Side-chain changes in a minibinder against a pyridoxamine 5'-phosphate oxidase domain protein

The target, a pyridoxamine 5'-phosphate oxidase N-terminal domain-containing protein: MIHPELKEALDAMLGDPEHWVHVGTVTPTGEPHVTPVMLAYDDEHLYLSLTGRTKKANLEHDPRVCLSMARDGDIAHVIVWGEVTMREDEWAQERWEFAMRHILGEQGLEQQRRPLTREGTSLGVVTPKRWRVFGLGPGPGS

The starting binder, 64 residues long: GRWKFSFEGDVFFVAVDPKKDTPADIAARAAEQMDDIDVTVSAEGDNLRVEDADGYVFLFPIQR

This is the structural model for those sequences.
């Protein structure tokens, strides 16, 4: 289970359809690499689509990830440090469809759907290890 | 302007001059940003065509 504090922060930060998250990984030579993504999550994990990405190679070398998110016009900021487990099995394919539906909606999933049984589809399963939440107030409308 | 689109969760921002840029110009810029992904990027009419390593093709209507 994602810690309730973090889950609440993710819900607050990522409900905006215009959101994106900066994903930091480390290259095999130790260089930082950062790209913007839309982030999918459930009550247990966060998910990254890794197939064919530089992030996949980075995470195979060093499983550490850093996720940074902010909200436009707001001081709110959330940082998550975690570790990625890579999955390429039947469960990962079904979870990948969940992730795409989560971030793209049903029409976006149908536009970008891959067959359920392909080799090479890689899902990164993020386990949060440490996080910081800044600028989120308690209660509704913050 | 700027065109934002996403491919399997990754987000891209492509600069577009609505008066000067052809679809081929826009596809070339998108390909530069998508260099971190193992895909082939080209223009197909007014769409960005993205073909992955497995041969699956995705089309994104270009927004000017």
């Amino acid at each position: 289970m994602i810690h309730p504090e973090l889950k609440e922060a993710l819900d607050a930060m990522l409900g905006d359809p215009e959101h994106w998250v900066h994903v930091g990984t480390v290259t095999p030579t130790g260089e930082p690499h950062v790209t913007p993504v839309m982030l999918a999550y459930d009550d247990e994990h966060l998910y990254l689509s890794l197939t064919g990405r530089t992030k996949k190679a980075n995470l195979e070398h060093d499983p550490r990830v850093c996720l940074s998110m902010a909200r436009d016009g707001d001081i709110a900021h959330v940082i998550v440090w975690g570790e990625v487990t890579m999955r390429e099995d039947e469960w990962a394919q079904e979870r990948w469809e969940f992730a795409m539906r989560h971030i793209l909606g049903e029409q976006g999933l149908e536009q970008q759907r891959r067959p359920l049984t392909r080799e090479g589809t890689s899902l990164g399963v993020v386990t949060p290890k440490r996080w910081r939440v800044f600028g989120l107030g308690p209660g509704p409308g913050s | 302007g700027r065109w934002k689109f996403s491919f399997e969760g990754d987000v891209f921002f492509v600069a577009v001059d609505p008066k000067k840029d052809t679809p081929a110009d826009i596809a070339a810029r998108a390909a530069e940003q998508m260099d971190d992904i193992d895909v082939t990027v080209s223009a197909e009419g007014d769409n960005l065509r993205v073909e992955d390593a497995d041969g699956y093709v995705f089309l994104f209507p270009i927004q000017r």

The target's site includes a strand carrying P36 and V37, with M38 and W20 in nearby loops, a basic stretch around R53 and K55, and a polar segment from Q111 to R114. Every structure and binding outcome here comes from computational prediction, with nothing measured. Each mutant is built on and compared with the template, meaning the best design so far. Residues belong to the binder unless marked as the target's.

1. The D36G and Y56H mutations together are predicted to compromise affinity. In the template, loop residue D36 hydrogen-bonds to target H33 and T54, while Y56 on strand 5 rests against target P115 and R118. The mutant has no reliable docked structure. Glycine may leave the loop less anchored, but the two changes are not separated here.

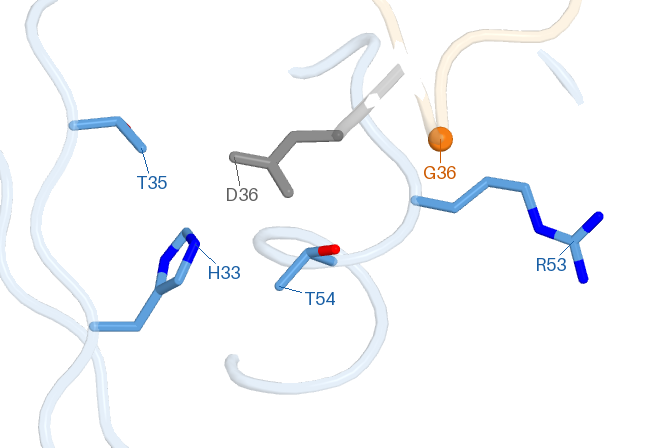
D36G near target H33 and T54, with the old side chain gray, the new one orange and target residues blue. Each close-up shows one of several predicted models, with close polar atoms joined by dashes; some don't hold up in repeat predictions, and the text doesn't count them.

2. Predicted affinity after G9Y and F60Y stands far below the template's. G9, in the turn between the first two strands, pairs its backbone with target M38, and F60 on strand 5 lies against target Q112. No dependable binding mode emerges. A tyrosine could crowd a turn built around glycine, though F60Y may contribute.

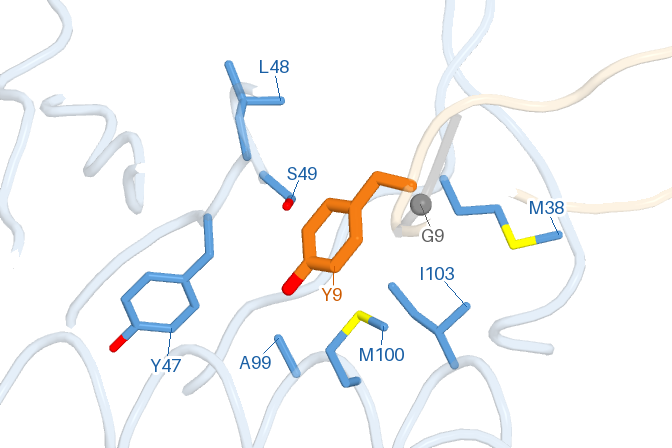
G9Y among target M38, S49 and M100.

3. The computed effect of E8T with F60Y on binding is detrimental. Loop residue E8 forms salt bridges with target R53 and R114 and touches target W96. Threonine is uncharged and shorter, so it probably cannot replace those contacts. However, the mutant's placement is uncertain, and F60Y is again present.

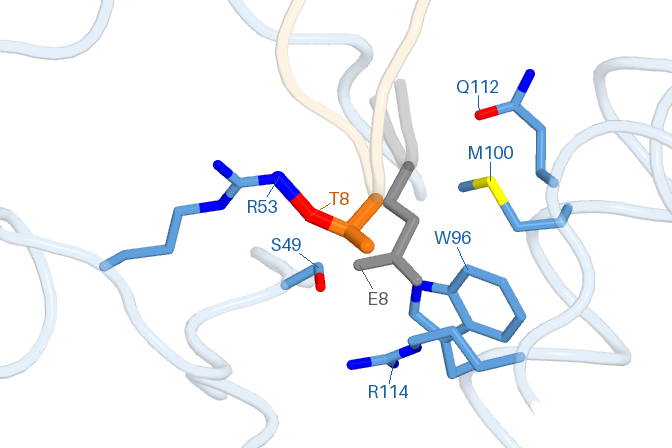
E8T with target R53, W96 and R114.

4. When D36E and F58W are applied, binding should persist about unchanged. The longer E36 still hydrogen-bonds to target H33 and T54, but its backbone pairing moves from target T54 to R53. W58 on strand 5 keeps the contact with target Q112 and adds target R114. D10 loses its salt bridge to target R53, among other shifts, so gains and losses may cancel.

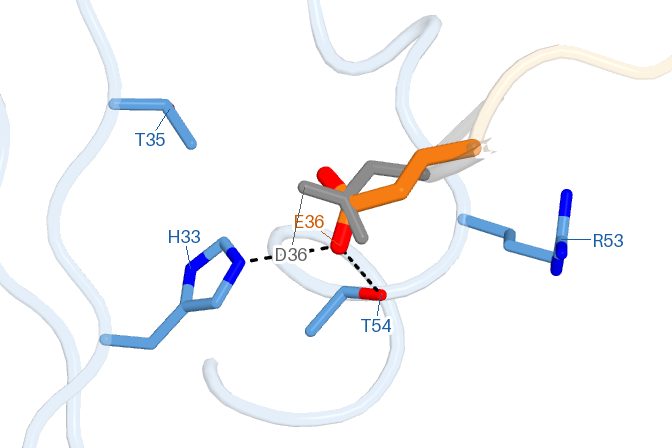
D36E beside target H33, R53 and T54.

5. The A53D mutation is predicted to spare affinity. Neither alanine nor aspartate at this loop position makes lasting contact with the target, so the added charge apparently finds no partner. The template keeps alanine.

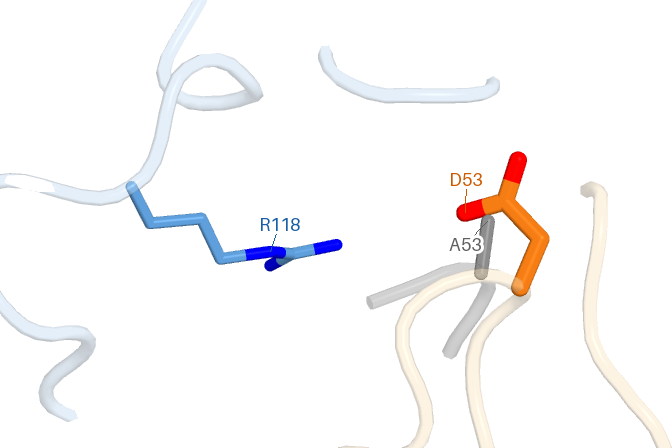
A53D with target R118.

6. Modelled affinity after F13H falls far below the template's. F13 on strand 2 packs against target W20, and with histidine there the binder no longer docks convincingly. Since this is a lone change, it suggests that the tryptophan needs a hydrophobic partner and that a smaller, polar ring serves poorly.

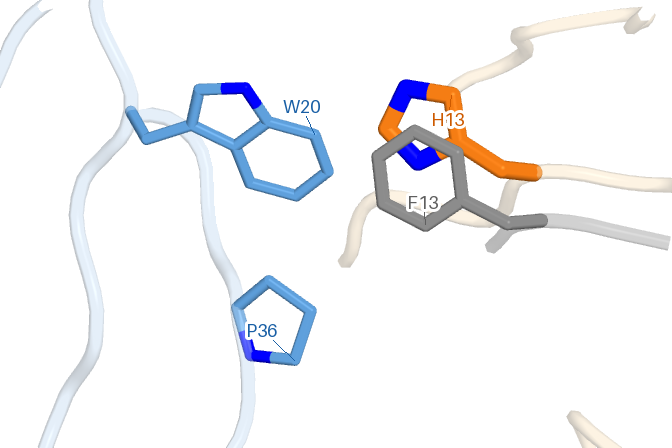
F13H next to target W20 and P36.

7. The predicted effect of D10F with F13H is strongly detrimental. D10 on strand 2 normally forms salt bridges with target R53 and K55, which phenylalanine cannot do, and no trustworthy complex results. F13H does comparable damage alone, so this says little about position 10.

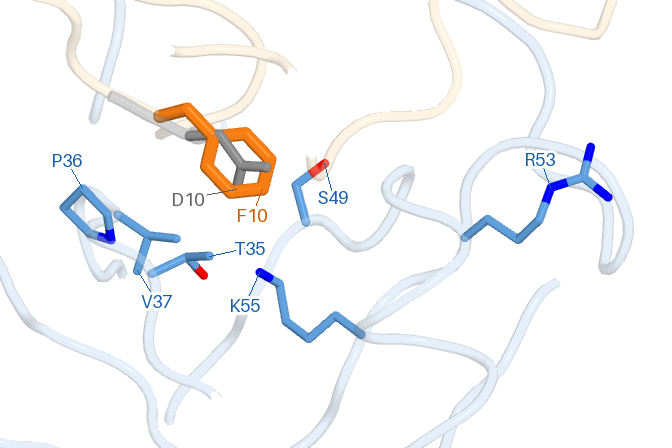
D10F near target R53 and K55.

8. When E8Y and Y56H are applied, binding should strengthen. Y8 gives up the glutamate's salt bridges but packs against target T51, W96, Q112 and R114. Its hydroxyl reaches the backbone of target Q112, and its own backbone gains hydrogen bonds to target S49 and T51. H56 loses the tyrosine's contacts, and D10 lets go of target R53. The broader fit of Y8 is the likelier source of the gain, though it is not isolated. Both changes enter the template.

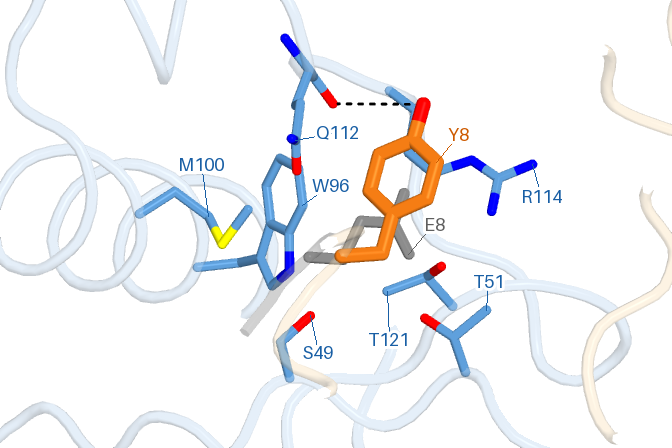
E8Y among target S49, T51, W96, Q112 and R114.

9. The Y8E and E51K mutations are expected to compromise affinity. Restoring glutamate brings back the salt bridges with target R53 and R114 but gives up most of the ring's packing. Position 51 on strand 4 has no persistent target contact as either residue. This supports shape mattering more than charge at position 8, although K51 could act indirectly.

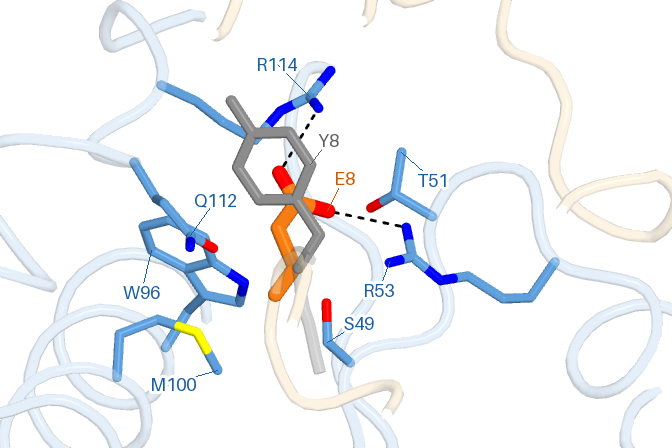
Y8E with target T51, R53 and R114.

10. Predicted affinity after D10T and F60T stands far below the template's. Threonine cannot keep the remaining salt bridge from D10 to target K55, and the mutant has no credible bound arrangement. F60 only grazes target Q112, but replacing its ring might disturb the binder's own packing, so either change could be responsible.

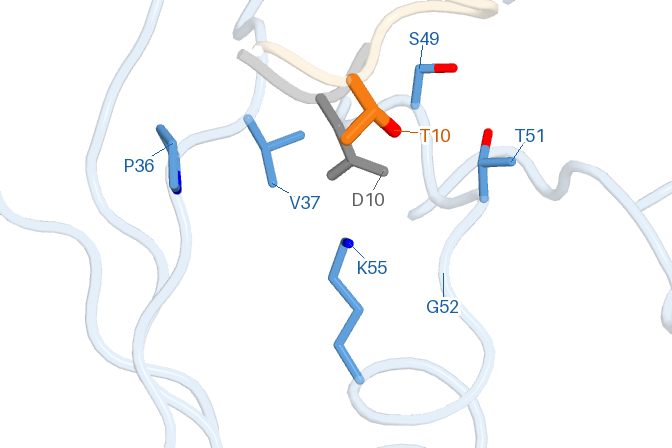
D10T near target G52 and K55.

11. The modelled effect of R2E with I37Y is detrimental. On strand 1, E2 loses the arginine's faint contact with target W20. In the loop, Y37 packs on target T51 and G52, which isoleucine only brushed. Meanwhile Y8 loses its hydrogen bond to target T51, and K4 its salt bridge to target E18. The new ring may be disturbing a neighbor's fit, though R2E could also matter.

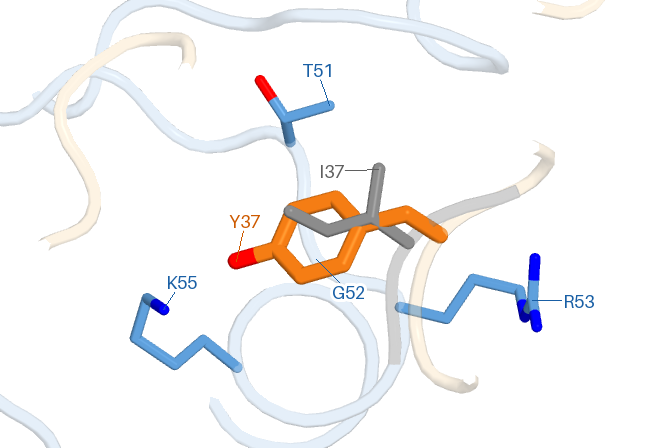
I37Y against target T51 and G52.

12. When D54G is applied, binding should weaken. Loop residue D54 only just reaches target R114, and glycine makes no sustained contact. So light a touch hardly explains the drop, but lost attraction to the arginine or a floppier loop might.

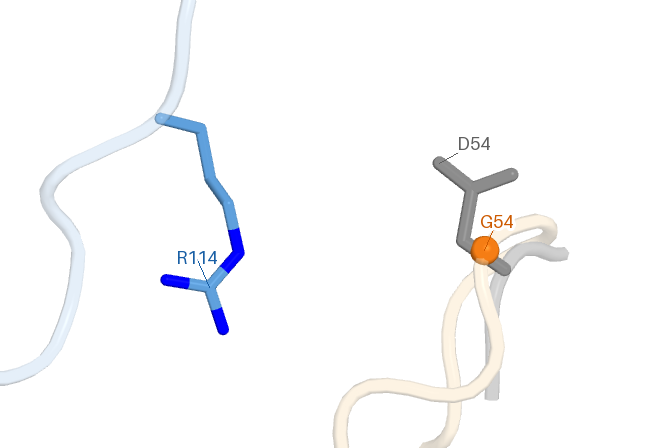
D54G beside target R114.

13. The E51V and H56K mutations are predicted to boost affinity. H56 has no stable target contact, whereas K56 hydrogen-bonds to the backbone of target Q111 and R113. Lysine's long reach and terminal amine suit exposed carbonyls. V51 stays off the interface but could help by favoring the strand, so the credit remains shared. K4 loses its salt bridge to target E18. Both changes are carried forward.

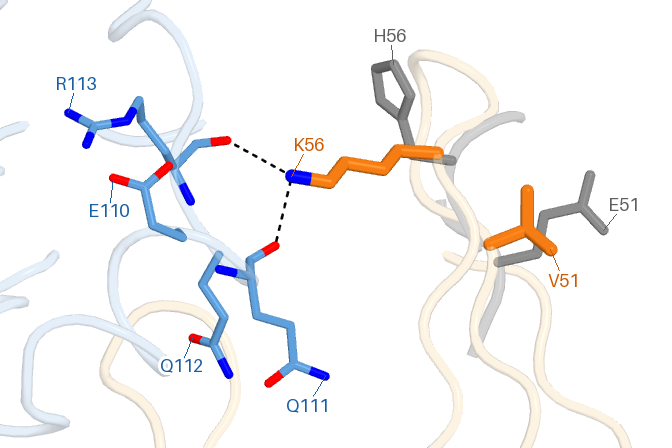
H56K and E51V, with target Q111, Q112 and R113.

14. Computed affinity after D10I and V11L stands far below the template's. D10I removes the charge facing target K55. V11 on strand 2 pairs its backbone with target P36 and packs on target P36, V37 and M38, a spot where the larger leucine may fit badly. With no reliable complex, the two effects cannot be told apart.

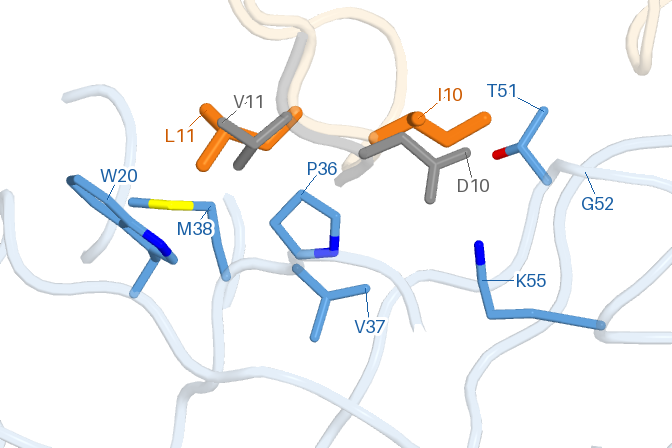
V11L and D10I near target P36, V37, M38 and K55.

15. The predicted effect of F58L on binding is favorable. Leucine packs on target Q111 and Q112 just as phenylalanine does, while L59 gains a backbone hydrogen bond to target Q111 and D10 gains a hydrogen bond to the backbone of target G52. The smaller side chain may let the binder settle closer. L58 joins the template.

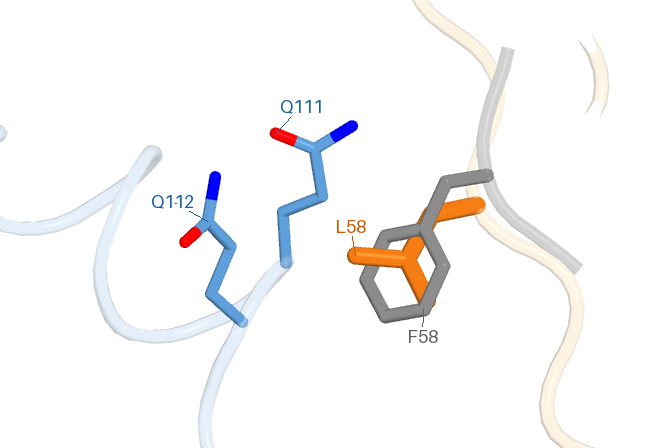
F58L against target Q111 and Q112.

16. When P23A is applied, binding should stay about the same. This position in helix 1 is away from the interface with either residue, and the template keeps proline.

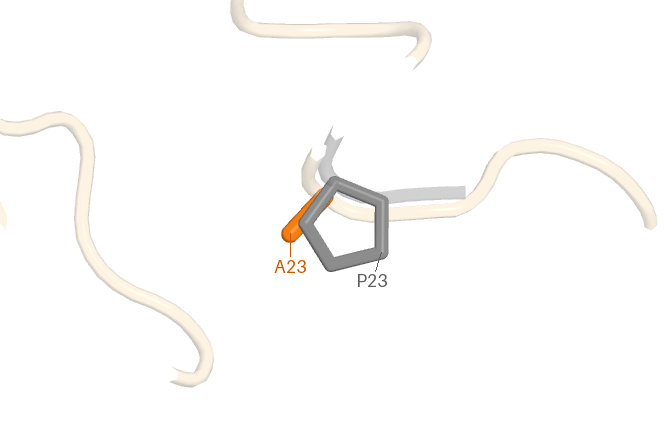
P23A, with no target residue close enough to be drawn.

The best design overall is mutant 15, which carries E8Y, E51V, Y56K and F58L. It is predicted to bind far better than the starting binder, with a confidently modelled interface.

Its sequence: GRWKFSFYGDVFFVAVDPKKDTPADIAARAAEQMDDIDVTVSAEGDNLRVVDADGKVLLFPIQR

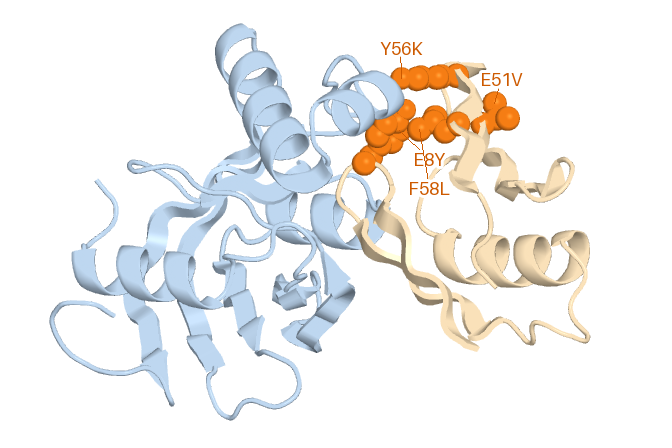
The final complex, with the target pale blue, the binder pale orange and side chains that differ from the start as orange spheres.

The predictions favor an interface centered on the binder's first hairpin. That means tyrosine at position 8 against target T51, Q112 and R114, glycine at 9 by target M38, aspartate at 10 for target K55, valine at 11 along target P36 to M38, and phenylalanine at 13 on target W20. The evidence is clearest for F13, since positions 8 to 11 only ever change alongside another residue.

Around that center, they favor an acidic residue at 36 near target T54 and aspartate at 54, which joins D52 in salt bridges to target R114 in the final model. Lysine at 56 and leucine at 58 suit target Q111 to R113. Avoid histidine at 13 and glycine at 54, and be wary of bulk at 9, 11 or 37, of losing the charge at 10, and of replacing F60.